Tuning a minibinder against a DUF3019 protein

The target was the DUF3019 domain-containing protein from Saccharobesus litoralis.

Target sequence: MSRSGFIVFLFMLVIKNASAANLSLKPRACSVDKHGQCNLDIVVVYQVKQPACLFVNDTQLTCTNNTELNQYTYSYNSDQPLVFSLVNQQSQPIVEVEFLRLQLSKFRRRQRNPWSLF

Starting binder sequence: EKVEFEPIDIEADYVNIVVFDKNRNIIEKEDDISKEDLYREAEEAVKDLREEGYKVLGVLAWDSDPSLGSASAYSLAYVQ

Co-folded model of the target and the binder:
Amino acid sequence: MSRSGFIVFLFMLVIKNASAANLSLKPRACSVDKHGQCNLDIVVVYQVKQPACLFVNDTQLTCTNNTELNQYTYSYNSDQPLVFSLVNQQSQPIVEVEFLRLQLSKFRRRQRNPWSLF
Amino acid sequence: EKVEFEPIDIEADYVNIVVFDKNRNIIEKEDDISKEDLYREAEEAVKDLREEGYKVLGVLAWDSDPSLGSASAYSLAYVQ
Repeated sequence: MSRSGFIVFLFMLVIKNASAANLSLKPRACSVDKHGQCNLDIVVVYQVKQPACLFVNDTQLTCTNNTELNQYTYSYNSDQPLVFSLVNQQSQPIVEVEFLRLQLSKFRRRQRNPWSLF
Repeated sequence: EKVEFEPIDIEADYVNIVVFDKNRNIIEKEDDISKEDLYREAEEAVKDLREEGYKVLGVLAWDSDPSLGSASAYSLAYVQ
């Protein structure tokens, strides 16, 4: 009986699909200034399969019961790390996305080999 | 060193990337990569930087247009 192996495989596939609740940020990152600050609007695009609320860190931003694609514009003007999450009615996170705070340093530019065009 | 971006469809013909280290510092930038070359160029950049001793954490890619990089960060890969 090889049913056990088949069940485990299906369970792993279901887990991937269950975490496919959509939560994305536009933009996904900023280059912080010399004080560690970012000043921009982040468009949070999300879609849920169940009633849920959008959070940034521990703060509730909005809630929705619909399954359509939703947007929320978050004004970010601080040095605090940001994690956006969708949280169900049982206060459990469904999905989390971290907004990236990147620091400029001395970086180099990488060039493609132009000769490979031929 | 595989580079696997988030499952976001990149619609742009050209993308820019930055490579960042474990401290979230940008250490390398490459502009105007064709969409079809993105994975190969990103993997090469990460490999070359790691051979030089950089602690690469990830690659961020975004649409070269509309430009200022901020509006269109579409895909992220954490590299291990």

All structures and binding outcomes described here were computed by a predictive model, not measured experimentally.

Design 1. Ile27→Phe, in the binder's second strand, was predicted to bind far worse than the starting sequence. Ile27 had formed a main-chain hydrogen bond with target Arg108, whereas with phenylalanine the binder could not be placed reliably on the target. The bulky ring may have disturbed the strand that presented this bond. The starting sequence remained the working design, the basis for the next change and comparison.

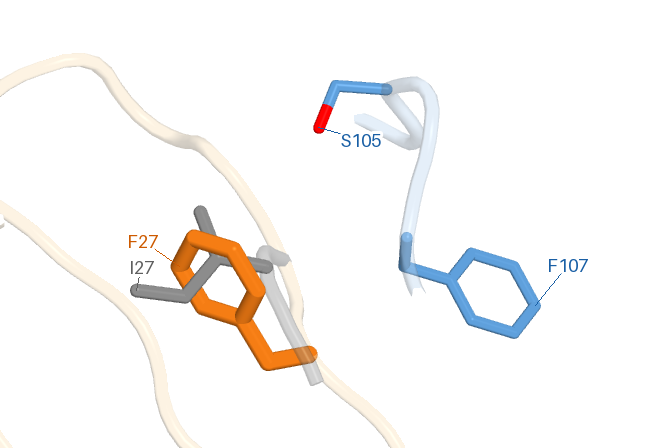
Ile27→Phe overlaid on the earlier pose, with the old side chain in gray, the new one in orange, and target Ser105 and Phe107 in blue. Each close-up shows one of several predicted models, with close polar atoms joined by dashes; the text counts only contacts that most of the models share.

Design 2. Two loop changes, Leu68→Phe and Tyr74→His, together gave a predicted gain. Neither original residue had engaged the target consistently. Phe68 now lay against target Ala29, Cys30 and Ser31, small residues that plausibly left room for a flat ring. His74 rested on target Pro27 and Arg28 and hydrogen-bonded to the backbone of the latter. Elsewhere, binder Asp9 gained a salt bridge to target Lys26, and binder Leu60 reached target Arg28. The credit could not be divided between the changes, and both entered the working design.

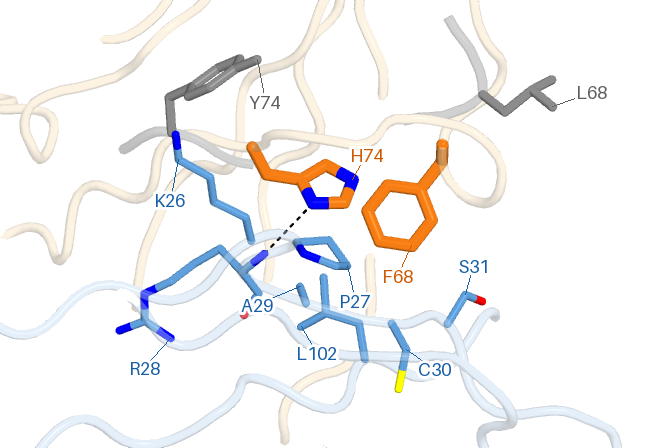
Leu68→Phe and Tyr74→His beside target Lys26 through Ser31 and Leu102.

Design 3. Glu30→Trp, in the second strand, left predicted affinity about the same. The glutamate had lain against target Arg110 and Arg112, forming a salt bridge with the former. Tryptophan kept only the packing against Arg110, while binder Tyr78 gained a hydrogen bond to target Glu98. These differences may have cancelled out, and the change was not kept.

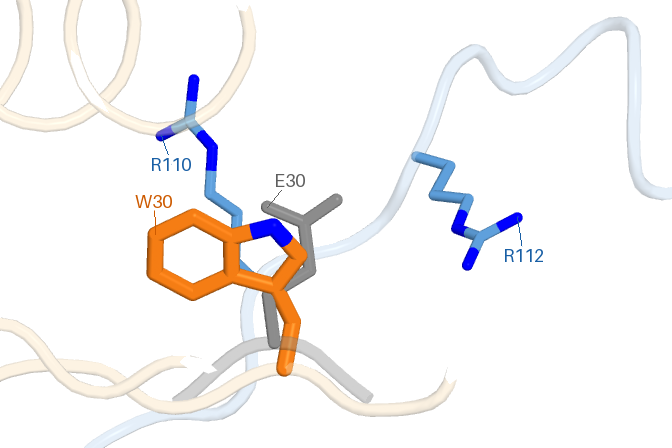
Glu30→Trp with target Arg110 and Arg112.

Design 4. The loop change Ala71→Thr made no appreciable difference to predicted binding. Alanine had only grazed target Pro27, and threonine brushed target Lys26, Pro27 and Asp41 without settling against any of them. Its added hydroxyl apparently found no firm partner, and the working design retained alanine.

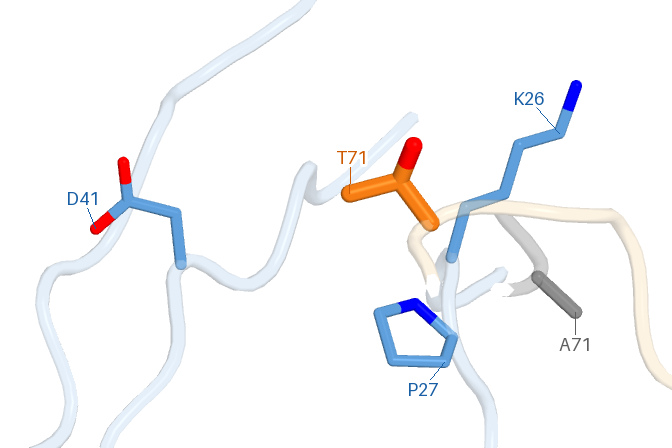
Ala71→Thr near target Lys26, Pro27 and Asp41, with the old binder overlaid on the new pose.

Design 5. With Lys29→Glu, in the second strand, predicted affinity was higher. The lysine had held a positive charge close to target Arg109. Glutamate formed a salt bridge there instead, while preserving the contact with target Phe107 and the main-chain hydrogen bonds to target Arg108 and Arg110. Turning repulsion into attraction probably explained the gain, even though binder Ile27 lost its backbone bond and binder Glu30 traded target Arg110 for Arg112. Glu29 was carried forward.

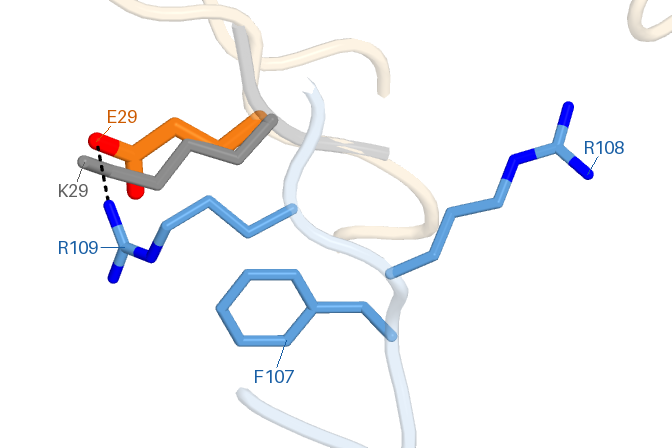
Lys29→Glu alongside target Phe107, Arg108 and Arg109.

Design 6. Arg40→Tyr and Leu49→Glu, both in the binder's first helix, produced a large predicted loss. Position 40 made no lasting contact in either form, and position 49 gave up a faint one with target Arg108. The binder moved on the target, losing the contacts of its Ile26 and Glu29 with target Leu104 and Phe107, and the salt bridge from its Glu28 to target Arg108. A charge in place of leucine may have unsettled the helix against the strands, but neither change was tested alone. Both were discarded.

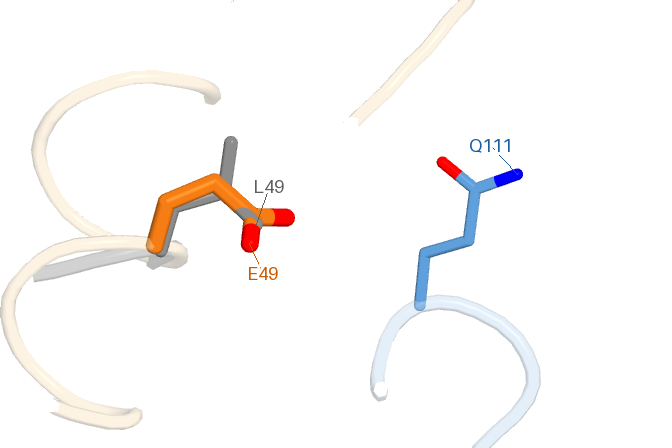
Leu49→Glu and target Gln111, with the old binder overlaid on the new pose.

Design 7. Ile27→Leu was predicted to bind far worse than the working design. Both side chains lay at the fringe of the interface, yet the neighbors suffered: binder Glu28 lost its salt bridge to target Arg108, and binder Glu29 lost its contact with target Phe107 and its backbone bond to target Arg110. Leucine matches isoleucine in size but lacks the branch at the beta carbon that favors strands, so the effect may have passed through backbone shape. Isoleucine stayed.

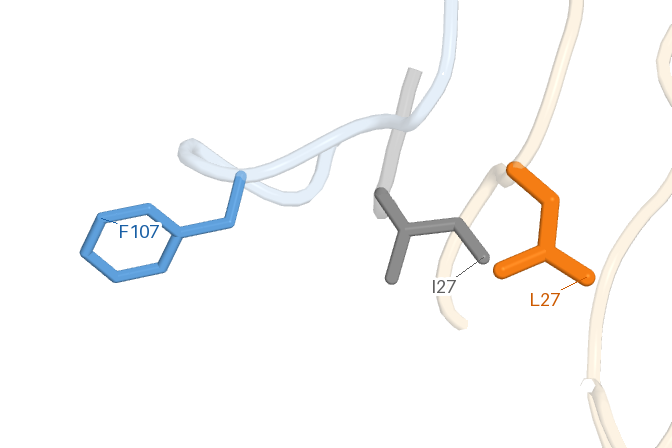
Ile27→Leu next to target Phe107.

Design 8. Phe20→Gln in the first strand was combined with Glu44→Phe in the helix, and predicted affinity was much lower. Phe20 had nestled against target Leu100 and Leu102, while Glu44 had scarcely reached target Arg112. No dependable arrangement of the new complex emerged. A polar amide would suit two leucines poorly, although the helix change could also have contributed. The pair was dropped.

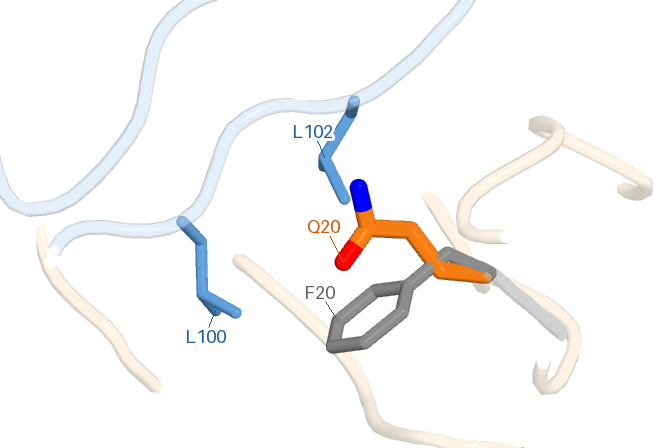
Phe20→Gln overlaid on the earlier pose, with target Leu100 and Leu102.

Design 9. Leu76→Val, in the fourth strand, brought a predicted loss. Valine still met target Arg28 and Leu100, as leucine had, but binder Phe68 no longer rested on target Ala29. The shorter side chain may have filled the space less snugly and altered the fit nearby. The working design kept leucine.

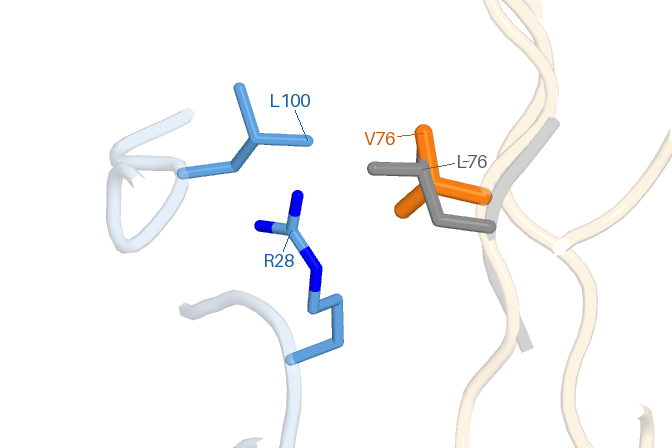
Leu76→Val with target Arg28 and Leu100.

Design 10. Ile27→Val was predicted to bind about as well as the working design. Isoleucine had only skimmed target Phe107 and Arg108, and valine restored the main-chain hydrogen bond to Arg108. Valine shares the beta branch of isoleucine, which both leucine and phenylalanine lack, so the series suggested that branching mattered at this strand position. With no clear advantage, valine was not adopted.

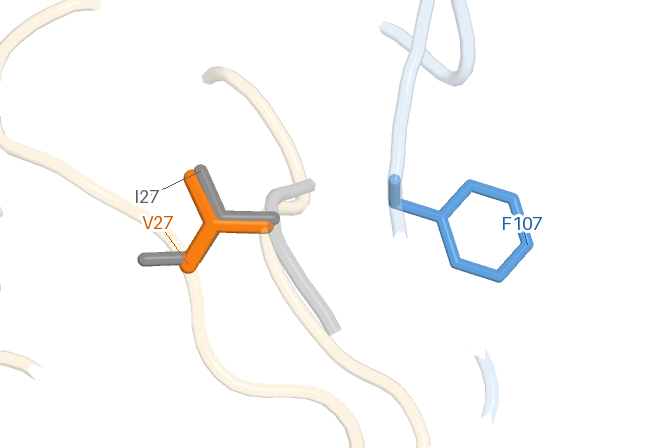
Ile27→Val next to target Phe107.

Design 11. Tyr39→Glu in the helix and Ala71→Pro in a loop together lowered predicted affinity. Neither residue at position 39 engaged the target consistently, and proline, like alanine, made only glancing contact around target Pro27. Binder Phe68 again parted from target Ala29. Proline might have constrained the loop carrying Phe68, or removing tyrosine might have weakened the fold, but the contacts did not settle the cause. Neither change was retained.

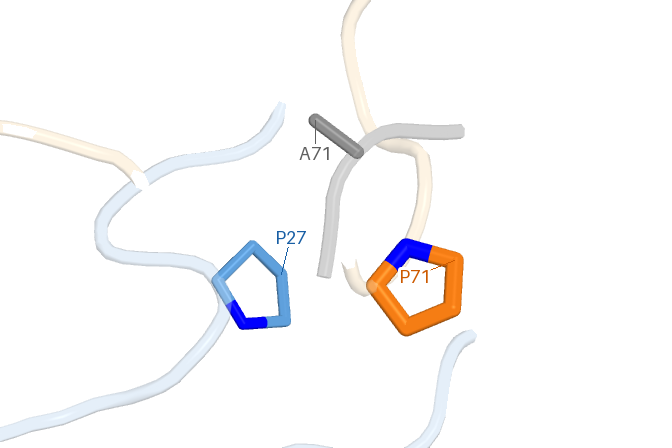
Ala71→Pro near target Pro27, with the old binder overlaid on the new pose.

Design 12. The binder carrying Leu76→Tyr was predicted to bind worse. Leucine had fitted against target Arg28 and Leu100, whereas tyrosine merely brushed Arg28. Binder Ser75 gained contact with that arginine, but binder His74 lost its hydrogen bond to it and its contact with target Pro27. Since the smaller valine had also fared worse, the site appeared to prefer the size and shape of leucine, which remained in place.

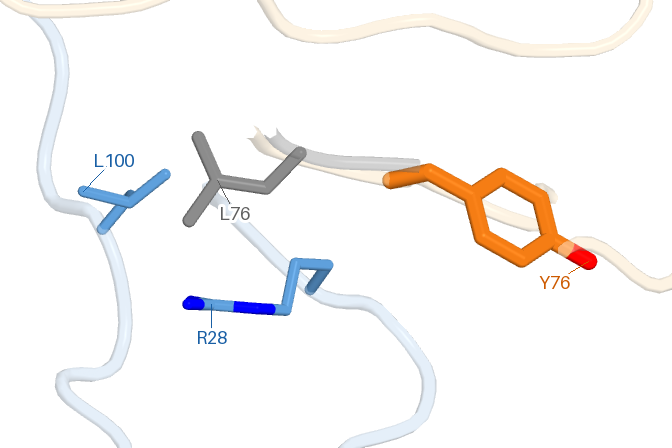
Leu76→Tyr with target Arg28 and Leu100.

Design 13. His74→Trp resulted in a predicted loss. Tryptophan still covered target Pro27 and Arg28, but lacked the hydrogen bond from histidine to the Arg28 backbone. Binder Ile26 and Phe68 also separated from target Leu104 and Ala29, respectively. The original tyrosine had not made that hydrogen bond either, suggesting that the compact histidine ring placed its polar group especially well. Histidine was kept.

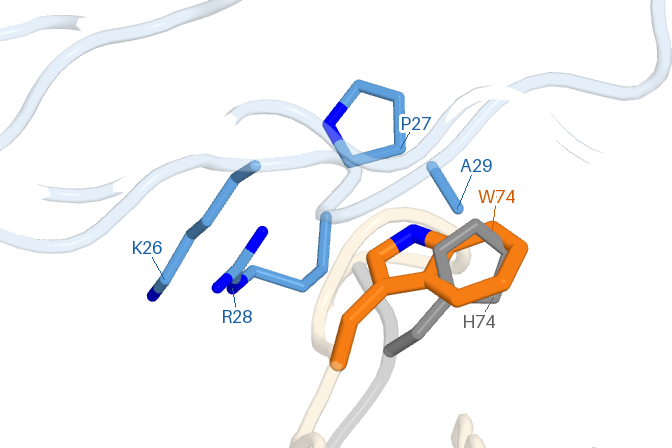
His74→Trp beside target Lys26, Pro27, Arg28 and Ala29.

Design 14. With Asp31→Val in the second strand and Glu52→Tyr in the helix, predicted affinity was lower. The two acids had formed salt bridges with target Arg109 and Arg108, respectively. Valine lay against target Arg109 and Gln111 and added a backbone bond to target Arg112, while tyrosine found no regular partner. Nearby binder residues gained contacts too, though binder Ile26 lost target Leu104. The additions apparently could not repay the loss of charge pairing with this basic segment. The two effects were not separable, and both changes were set aside.

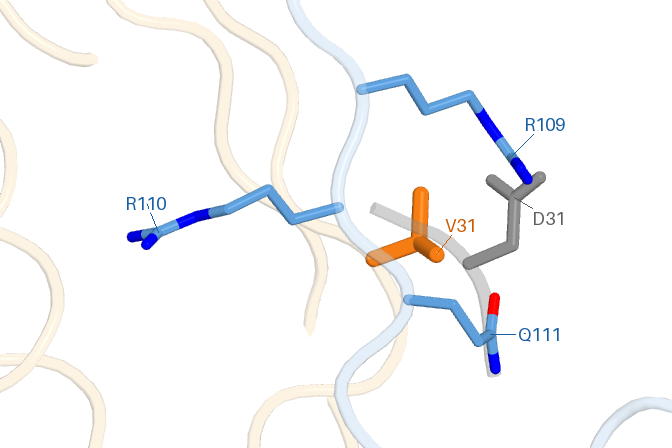
Asp31→Val alongside target Arg109, Arg110 and Gln111.

Design 15. Asp31→Tyr, made alone, was predicted to bind worse. Aspartate had supplied a salt bridge to target Arg109 and a backbone bond to target Arg110, but tyrosine only grazed target Arg109 and Arg112. Binder Glu29 lost its hold on target Phe107 and Arg108, and binder Phe68 slipped from target Ala29. A small acid seemed better suited to the arginines than a large neutral ring, and aspartate stayed.

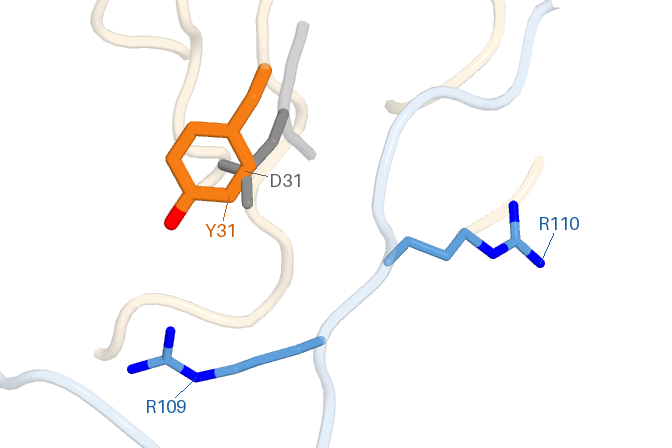
Asp31→Tyr with target Arg109 and Arg110.

Design 16. The loop change Pro7→Asp yielded a predicted gain. Proline had made no persistent contact, and aspartate came only lightly against target Ser24, while binder His74 extended its reach to target Ala29. These small differences did not clearly explain the result; a more flexible loop or an extra negative charge facing a basic target may have helped. Asp7 joined the working design.

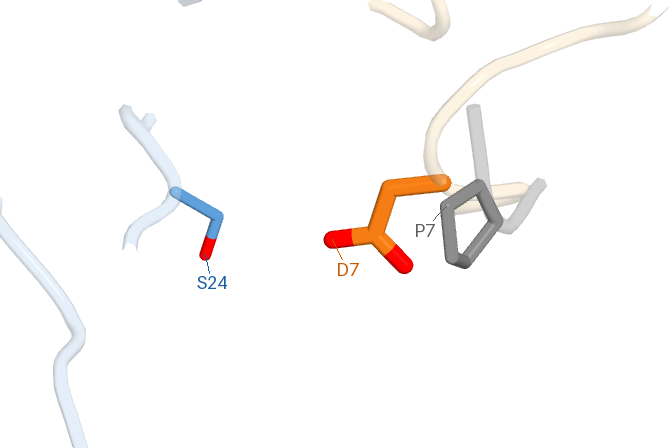
Pro7→Asp near target Ser24.

Design 17. Leu60→Met, in the third strand, led to a predicted loss. Methionine met target Arg28 and Ala29 just as leucine had, but binder Phe68 exchanged its contacts with target Ala29 and Cys30 for one with target Leu102. The longer, more flexible side chain may have nudged the ring from its seat. The change was not kept.

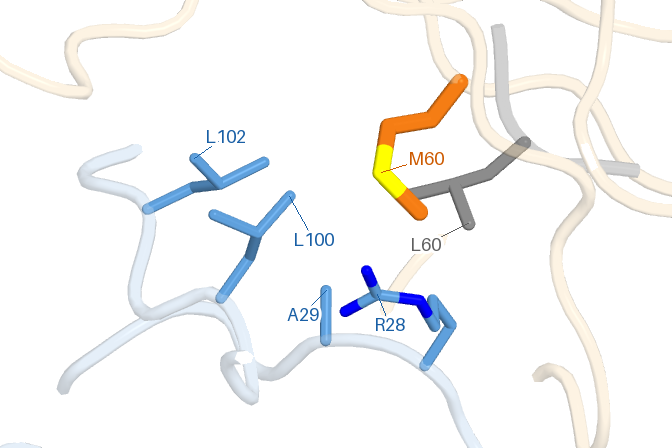
Leu60→Met among target Arg28, Ala29, Leu100 and Leu102.

Design 18. Phe20→Tyr made predicted affinity much lower. Tyrosine kept the contacts with target Leu100 and Leu102 and added target Ala29, but the binder settled in a different position. Although its Tyr78 now reached target Arg28, its Leu60 lost that residue, its Asp9 lost target Lys26, and its Glu29 lost target Phe107. Accommodating a hydroxyl at a hydrophobic patch probably forced the move, in keeping with the result for the pair that included glutamine here. Phenylalanine was retained.

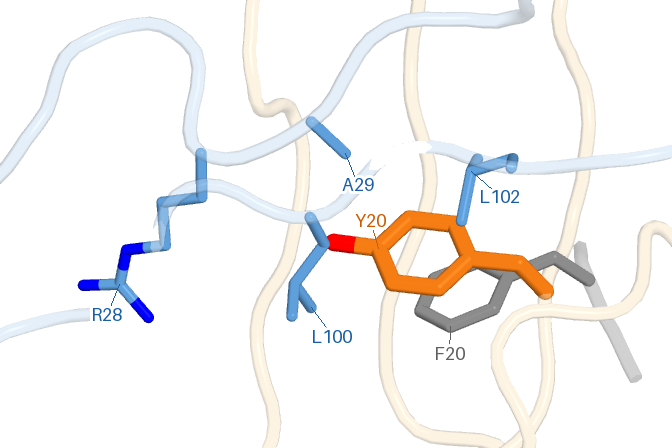
Phe20→Tyr among target Arg28, Ala29, Leu100 and Leu102.

The best overall was design 16, which carried Pro7→Asp, Lys29→Glu, Leu68→Phe and Tyr74→His. It was predicted to bind far better than the starting sequence, and its interface was modelled with confidence.

Final binder sequence: EKVEFEDIDIEADYVNIVVFDKNRNIIEEEDDISKEDLYREAEEAVKDLREEGYKVLGVLAWDSDPSFGSASAHSLAYVQ

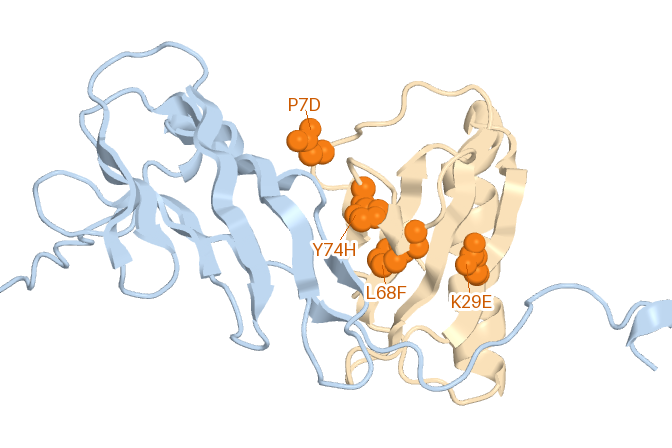
The whole final complex, with the target in pale blue, the binder in pale orange, and side chains that differ from the start as orange spheres.

Along the target's arginine-rich stretch from Arg108 to Arg112, the predictions favored an acidic binder strand that paired with the backbone. Binder Glu28, Glu29 and Glu30 lined this segment, supported by Glu52 from the helix. Glutamate was preferred to lysine at position 29, and both designs lacking Asp31 fared worse, although position 30 tolerated tryptophan. Position 27 appeared to need a beta-branched residue, isoleucine or valine.

Around target Leu100 and Leu102, the predictions favored closely fitted hydrophobic side chains, notably binder Phe20 and Leu76. Binder Arg24 and Ile26 added packing there and bonded to the backbone of target Gln103, with Arg24 also pairing with target Glu98. Over target Pro27 through Ser31, the preferred binder residues were Leu60, an aromatic Phe68 and a hydrogen-bonding His74. Binder Glu6 and Asp9 paired with target Arg28 and Lys26, and aspartate was favored over proline at position 7.

The predictions argued against a positive charge beside target Arg109, added polarity at binder position 20, and larger rings at position 74. They also discouraged seemingly conservative replacements of binder Leu60 and Leu76, which kept their own contacts while disturbing those of Phe68.